Minibinder substitutions against a Cytophagales ferritin/DPS protein

A helical glutamate, met by both an arginine and a tyrosine of the starting binder, marks the site on this target, a ferritin/DPS domain-containing protein from Cytophagales. The binder is a 90-residue minibinder. All structures and outcomes here come from comparing computed models, not from measurement.

Target sequence: MNSEKLIIELNQLLSDFHIYYQNTRGFHWNIKGKRFFELHVKFEELYTEALTSIDEIAERILTIGGTPLHAFDDYLSTSKLRVHKNVSLDTATVTAIHEQLSQLVDQENVVKALAVECGDNETEDMMIALINTQQKTMWMFKSWLGEEVTA

Starting binder: MREPKRRIRALVEELARKYPGYEVTPVLVELLDHLNIRIYVAEKNRPGGPKRTALPFALPAGPEESQIQEVLRRIREAVEGEVAKLRAAQ

Here is the predicted structure of the unmutated complex.
């Protein structure tokens, strides 16, 4: 098995991460309400982590012989994540973050499966680390929402 | 998920036979609460090597028959649309 499918799916993940990164920066800038200070700080932490992961994913693509997507129009056309505009309500931002992390984890599991198929242990390990961190973050945000539908 | 996976693979095999100038292959990733589906389509013998398209789908765990039939319908439509697109670009 060559790495062609793996590179396609890594570029999908790279594109999704860019949309997540910019959405989260927008949430950081536009967040309003009683929970401003905690969410403002938390969103900054998230997009800072995302920026590091973006670089690691792009460099992994290069390391295995691919070319990372590197233009904004390619990110917009490739990503499956929704662009979020003018979102300032705390529960809306947190719900959107949880949804986006779920989408990233789904894509990371596809990349992981292909990495295993290719015998690419390094990409597999990278995906495991991302999945672990992001699932923990998803649990924390779900806890923040209180699982309250009508509490 | 054994039965939905079998039906997806059978459909992909059918499509590959229907379009012998094209590779049609599945990757199925089973997660706790759903199945991630990727169908890859490429033109065989393309000058300059294959240009592979990834078509994404999903199916919830424990799916109802209607959900299985809907994802199969969507896979067929997407693969046939991709083949038509590749033929028009020739």
């Amino acid at each position: 098995m060559n790495s062609e499918k793996l590179i396609i799916e890594l570029n999908q993940l790279l594109s999704d991460f860019h949309i997540y990164y910019q959405n989260t920066r927008g949430f950081h800038w536009n967040i309003k309400g009683k929970r401003f200070f905690e969410l403002h700080v938390k969103f900054e932490e998230l997009y800072t982590e995302a920026l590091t992961s973006i670089d690691e994913i792009a460099e992994r693509i290069l390391t295995i012989g691919g070319t990372p997507l590197h233009a904004f129009d390619d990110y917009l056309s490739t990503s499956k994540l929704r662009v979020h505009k003018n979102v300032s309500l705390d529960t809306a931002t947190v719900t959107a973050i949880h949804e986006q992390l779920s989408q990233l984890v789904d894509q990371e599991n596809v990349v992981k499966a292909l990495a295993v198929e290719c015998g690419d242990n390094e990409t597999e390990d990278m995906m495991i680390a991302l999945i672990n961190t992001q699932q923990k973050t998803m649990w924390m945000f779900k806890s923040w929402l209180g699982e309250e539908v009508t509490a | 998920m054994r039965e939905p996976k079998r039906r997806i693979r059978a459909l992909v095999e059918e499509l590959a036979r229907k379009y012998p100038g094209y590779e049609v292959t599945p990757v199925l990733v089973e997660l706790l609460d759903h199945l991630n589906i990727r169908i890859y389509v490429a033109e065989k013998n393309r000058p300059g090597g294959p240009k592979r398209t990834a078509l994404p789908f999903a199916l919830p765990a424990g799916p109802e028959e209607s959900q299985i039939q809907e994802v199969l319908r969507r896979i067929r439509e997407a693969v046939e649309g991709e083949v038509a697109k590749l033929r028009a670009a020739q």

That glutamate, target Glu9, shares a helical stretch with Glu4, Lys5 and Ile8. A second stretch presents the polar Asp106, Gln107 and Asn109, then the nonpolar Val110, Ala113 and Leu114. The binder meets them with strand 1 (Thr25, Val27, Val29), strand 2 (His34, Asn36, Arg38, Tyr40) and the loop residues Leu31 and Arg52. Each trial makes one substitution in the incumbent, the best binder design so far, and is judged against it.

Trial 1. R38T, on strand 2, is predicted to diminish binding sharply. Binder Arg38 forms a salt bridge with target Glu9, hydrogen-bonds to Gln107 and lies against Val110, linking both helical stretches. Threonine is uncharged and probably too short to span them. The variant has no reliable modelled placement, and Arg38 stays.

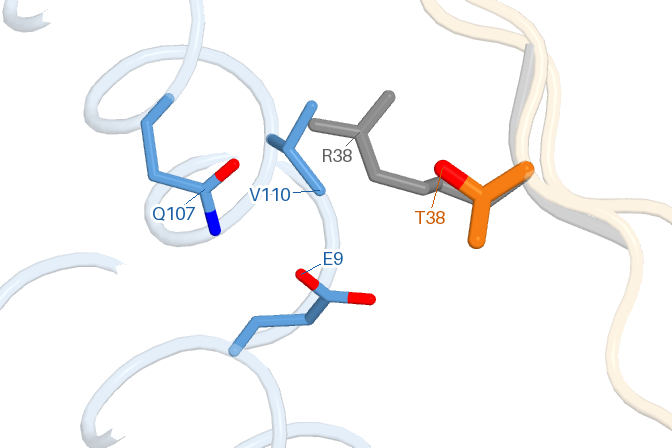
R38T laid onto the incumbent's pose near target Glu9, Gln107 and Val110, with the old side chain gray, the new one orange and target residues blue. The close-ups each come from a single predicted structure, whose polar contacts are dashed; the description keeps to bonds found in a majority of the models.

Trial 2. R52K, in a loop, scores far below the incumbent. Binder Arg52 rests against target Glu4 and Lys5 and makes a salt bridge with Glu4. Lysine keeps the charge, yet the binder's position becomes uncertain, which suggests that a positive charge alone is not enough here. The substitution is dropped.

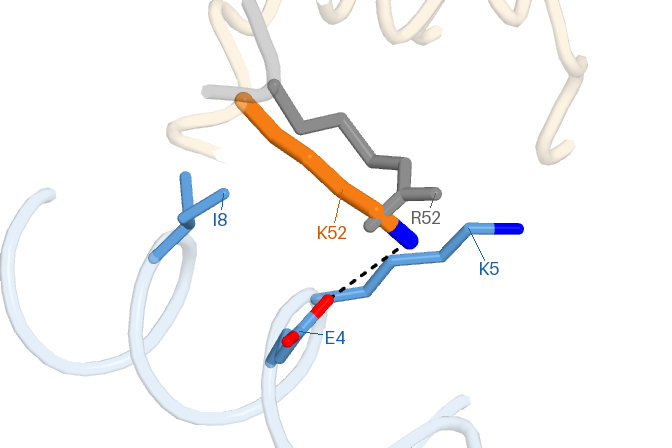
R52K with target Glu4, Lys5 and Ile8.

Trial 3. N36Y, on strand 2, is predicted to destabilize the complex severely. Binder Asn36 hydrogen-bonds to the backbone of target Asp106 and touches Val110. The large, rigid tyrosine ring may not fit so close to the helix, although the modelled complex is too uncertain to show this. The starting design remains the incumbent.

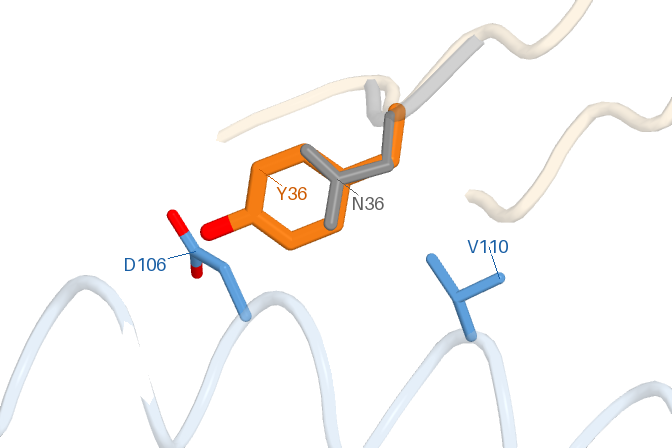
N36Y laid onto the incumbent's pose, with target Asp106 and Val110.

Trial 4. T25D, on strand 1, is predicted to boost binding. The hydrogen bond from binder Thr25 to target Lys5 becomes a salt bridge from Asp25, and binder Pro50 also comes into contact with target Glu4. Pairing a carboxylate with the lysine's positive charge is the likely source of the gain. T25D is carried forward.

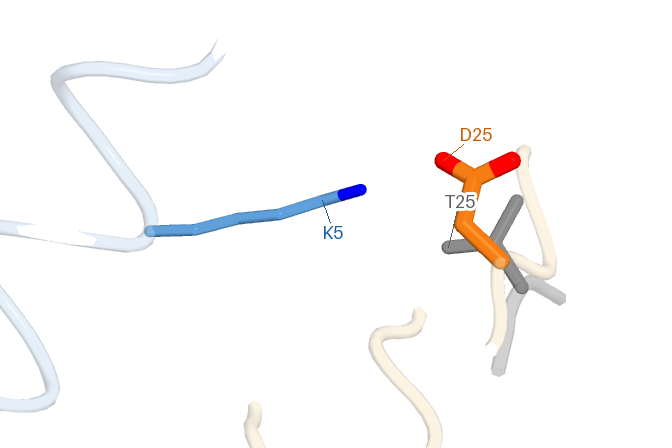
T25D with target Lys5.

Trial 5. With P50N, in a loop, the design is expected to be a much weaker binder. Binder Pro50 leans on target Glu4, while the asparagine variant yields no dependable arrangement of the two chains. Proline restricts the backbone, so its removal may loosen the loop that also presents Arg52. Pro50 stays.

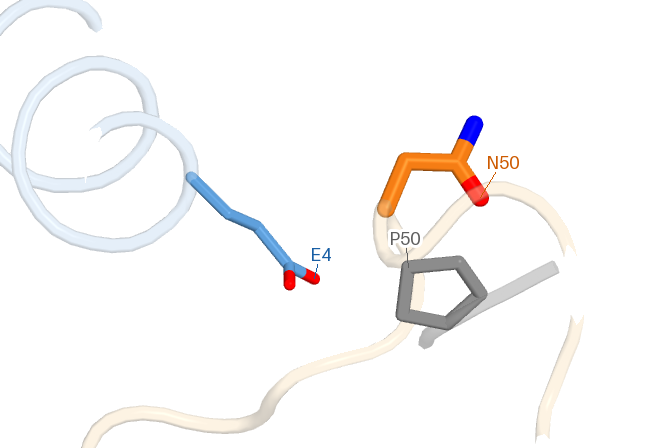
P50N laid onto the incumbent's pose, with target Glu4.

Trial 6. A54I, on strand 3, scores far below the incumbent. Binder Ala54 only grazes target Ile8 and Glu9, and with isoleucine the binder cannot be placed reliably. A bulky side chain that branches next to the backbone may need more room than this spot offers. Alanine is kept.

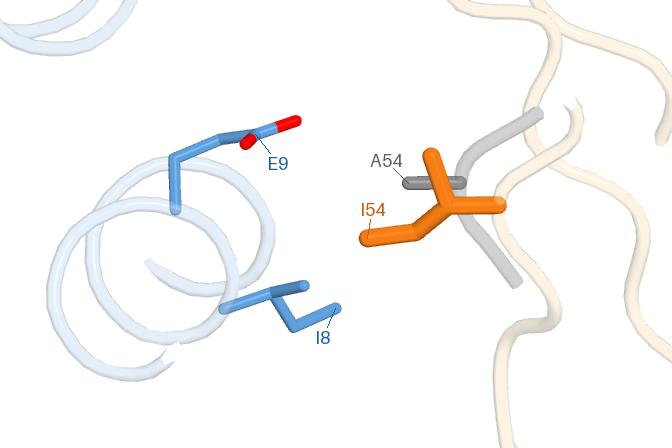
A54I with target Ile8 and Glu9.

Trial 7. R52Y is predicted to stabilize the complex. Binder Tyr52 still lies against target Glu4 and Lys5, but gives up the arginine's salt bridge and backbone hydrogen bond to Glu4 and its contact with Ile8. Elsewhere, binder Glu23 gains a salt bridge with target Lys5 and binder Leu31 meets target Asp106, while binder Val29 and Pro50 ease away from target Ala113 and Glu4, respectively. Arginine and tyrosine both have a flat group that lysine lacks, so shape may matter more than charge, though the other shifts could contribute. R52Y joins the incumbent.

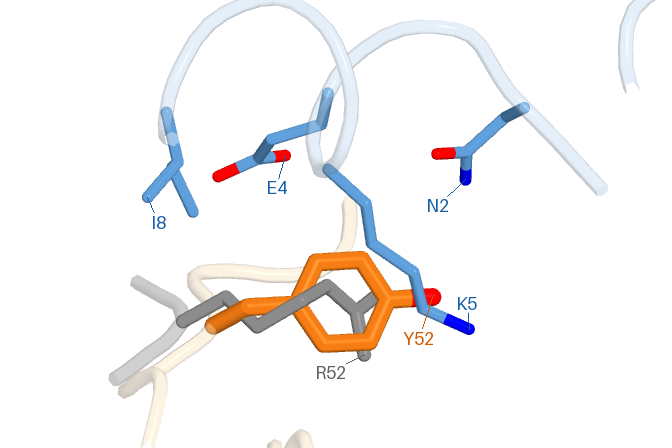
R52Y with target Asn2, Glu4, Lys5 and Ile8.

Trial 8. A54I, now made alongside Tyr52, is predicted to diminish binding. Binder Ile54 does reach target Ile8, and binder Pro50 returns to target Glu4, but binder Asn36 loses both its hydrogen bond to the target's Asp106 backbone and its contact with Val110. Extra bulk on one side may tilt strand 2 away from the other. The penalty is milder than in trial 6, but Ala54 stays.

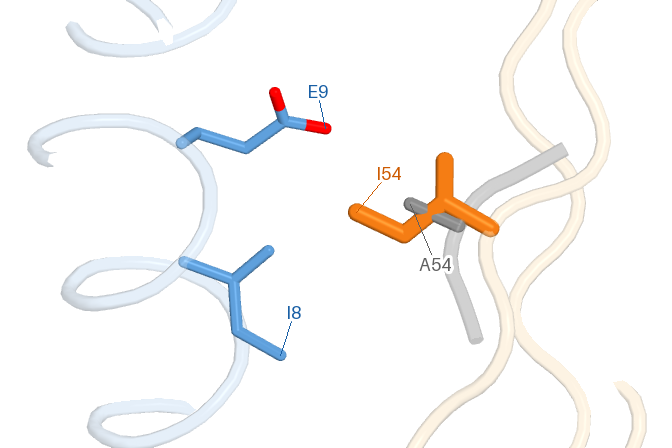
A54I beside target Ile8 and Glu9.

Trial 9. V27L, on strand 1, is expected to make a stronger binder. Binder Val27 touches only target Leu114, whereas Leu27 covers Ala113 as well. The longer side chain presumably buries more of this nonpolar patch, outweighing the loss of the salt bridge between binder Glu23 and target Lys5. V27L is carried forward.

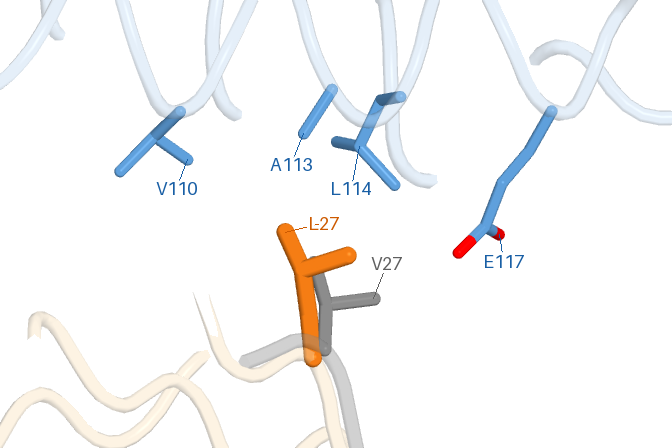
V27L with target Val110, Ala113, Leu114 and Glu117.

Trial 10. A54P scores about level with the incumbent. Binder Pro54 settles against target Ile8, which alanine only brushes, and no other contact changes. The compact ring seems to fit where isoleucine is disruptive, but reaching Ile8 brings no evident reward. The incumbent keeps Ala54.

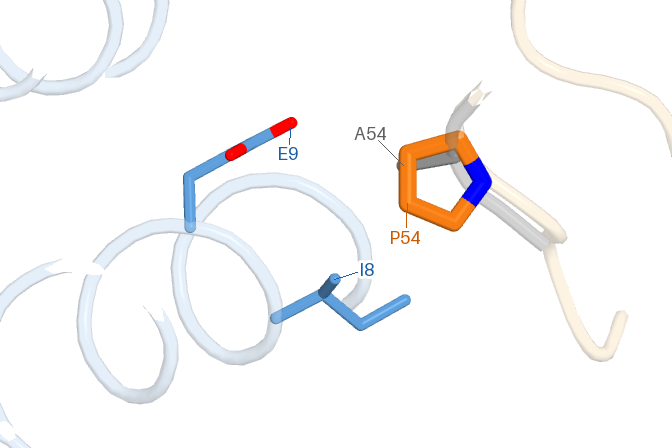
A54P with target Ile8 and Glu9.

Trial 11. P50K leaves predicted binding essentially unchanged. In this incumbent, binder Pro50 hardly reaches target Glu4, and the same is true of Lys50. The contrast with trial 5 may mean that the loop depends less on proline once Tyr52 is present, but both the replacement and the background differ, so the cause is unresolved. Pro50 is retained.

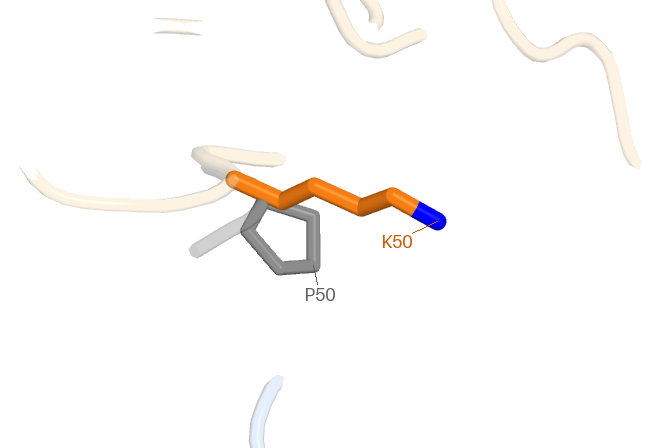
P50K, with no target residue near enough to be drawn.

Trial 12. N36L is predicted to boost binding. Binder Leu36 cannot make the asparagine's hydrogen bond to the target backbone, and instead nestles against target Asp106 and Val110. Binder His34 adds close contact with Asp106, while binder Val29 loses touch with Val110. A medium-sized nonpolar side chain apparently fills this space well without the bulk of tyrosine. N36L enters the incumbent.

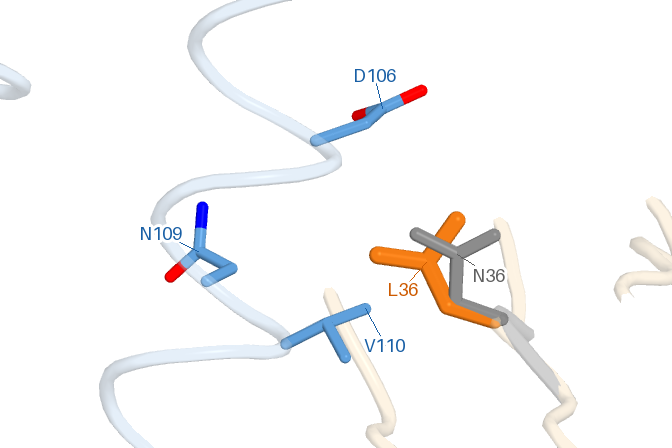
N36L with target Asp106, Asn109 and Val110.

Trial 13. E23L, on strand 1, makes no clear difference to predicted binding. Binder Glu23 by now only skims target Lys5, and Leu23 has no consistent partner on the target. Binder Arg38 loses its close packing with target Glu9 but keeps the salt bridge. Position 23 appears peripheral, and the glutamate stays.

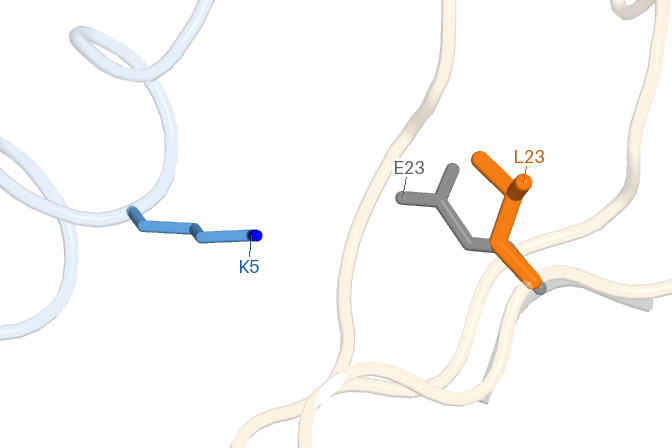
E23L with target Lys5.

Trial 14. Y40D, on strand 2, is predicted to destabilize the complex greatly. Binder Tyr40 lies across target Lys5 and Glu9 and hydrogen-bonds to Glu9. Aspartate removes the ring and would put a negative charge near that glutamate. Either change could be responsible, since the variant gives no trustworthy geometry to inspect. Tyr40 is kept.

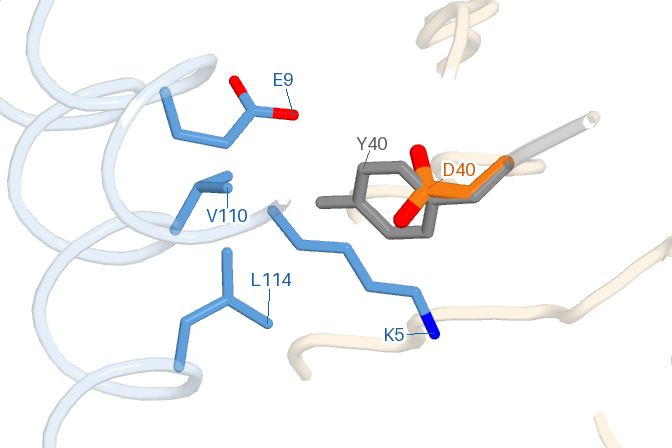
Y40D laid onto the incumbent's pose, with target Lys5, Glu9, Val110 and Leu114.

Trial 15. The L36H variant is expected to be a weaker binder. Binder His36 touches and hydrogen-bonds to target Asp106 but lacks the leucine's contact with Val110, which binder Val29 picks up. Meanwhile binder His34 loses both its hydrogen bond and its packing with Asp106. The two histidines seem to compete for one partner, so the new bond merely replaces an old one. Leu36 stays.

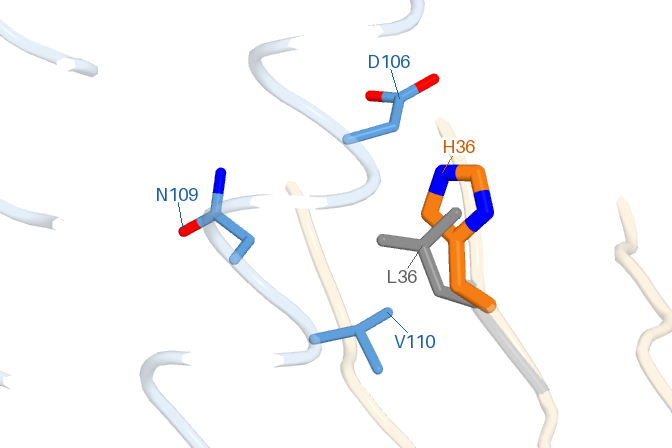
L36H with target Asp106, Asn109 and Val110.

The best design overall is the incumbent from trial 12, T25D/V27L/N36L/R52Y. It scores far above the starting design, and its interface is predicted with confidence.

Final binder: MREPKRRIRALVEELARKYPGYEVDPLLVELLDHLLIRIYVAEKNRPGGPKYTALPFALPAGPEESQIQEVLRRIREAVEGEVAKLRAAQ

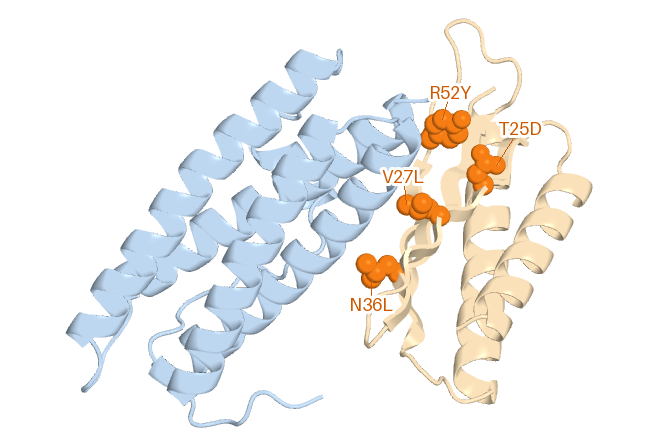
The whole final complex, with the target pale blue, the binder pale orange and the side chains that differ from the start as orange spheres.

The predictions favor a binder that holds target Glu9 with Arg38 and Tyr40 on strand 2, the arginine also reaching target Gln107 and Val110. Each was tested against only one shorter replacement, but both losses are large. Around target Glu4 and Lys5, they favor an acidic side chain at binder position 25 and a flat aromatic one at 52. Along the other helical stretch they favor medium-sized nonpolar residues: leucine at binder position 27 over target Ala113 and Leu114, and leucine at 36 over Asp106 and Val110, leaving binder His34 free to hydrogen-bond to Asp106.

The same predictions argue against short side chains at binder positions 38 and 40, lysine at 52, tyrosine or histidine at 36, and isoleucine at 54, where compact alanine or proline fits. Position 23 tolerates leucine, while position 50 calls for care, accepting lysine in one background but not asparagine in another. An added contact is no sure gain in these models, least of all when it displaces one that strand 2 already makes.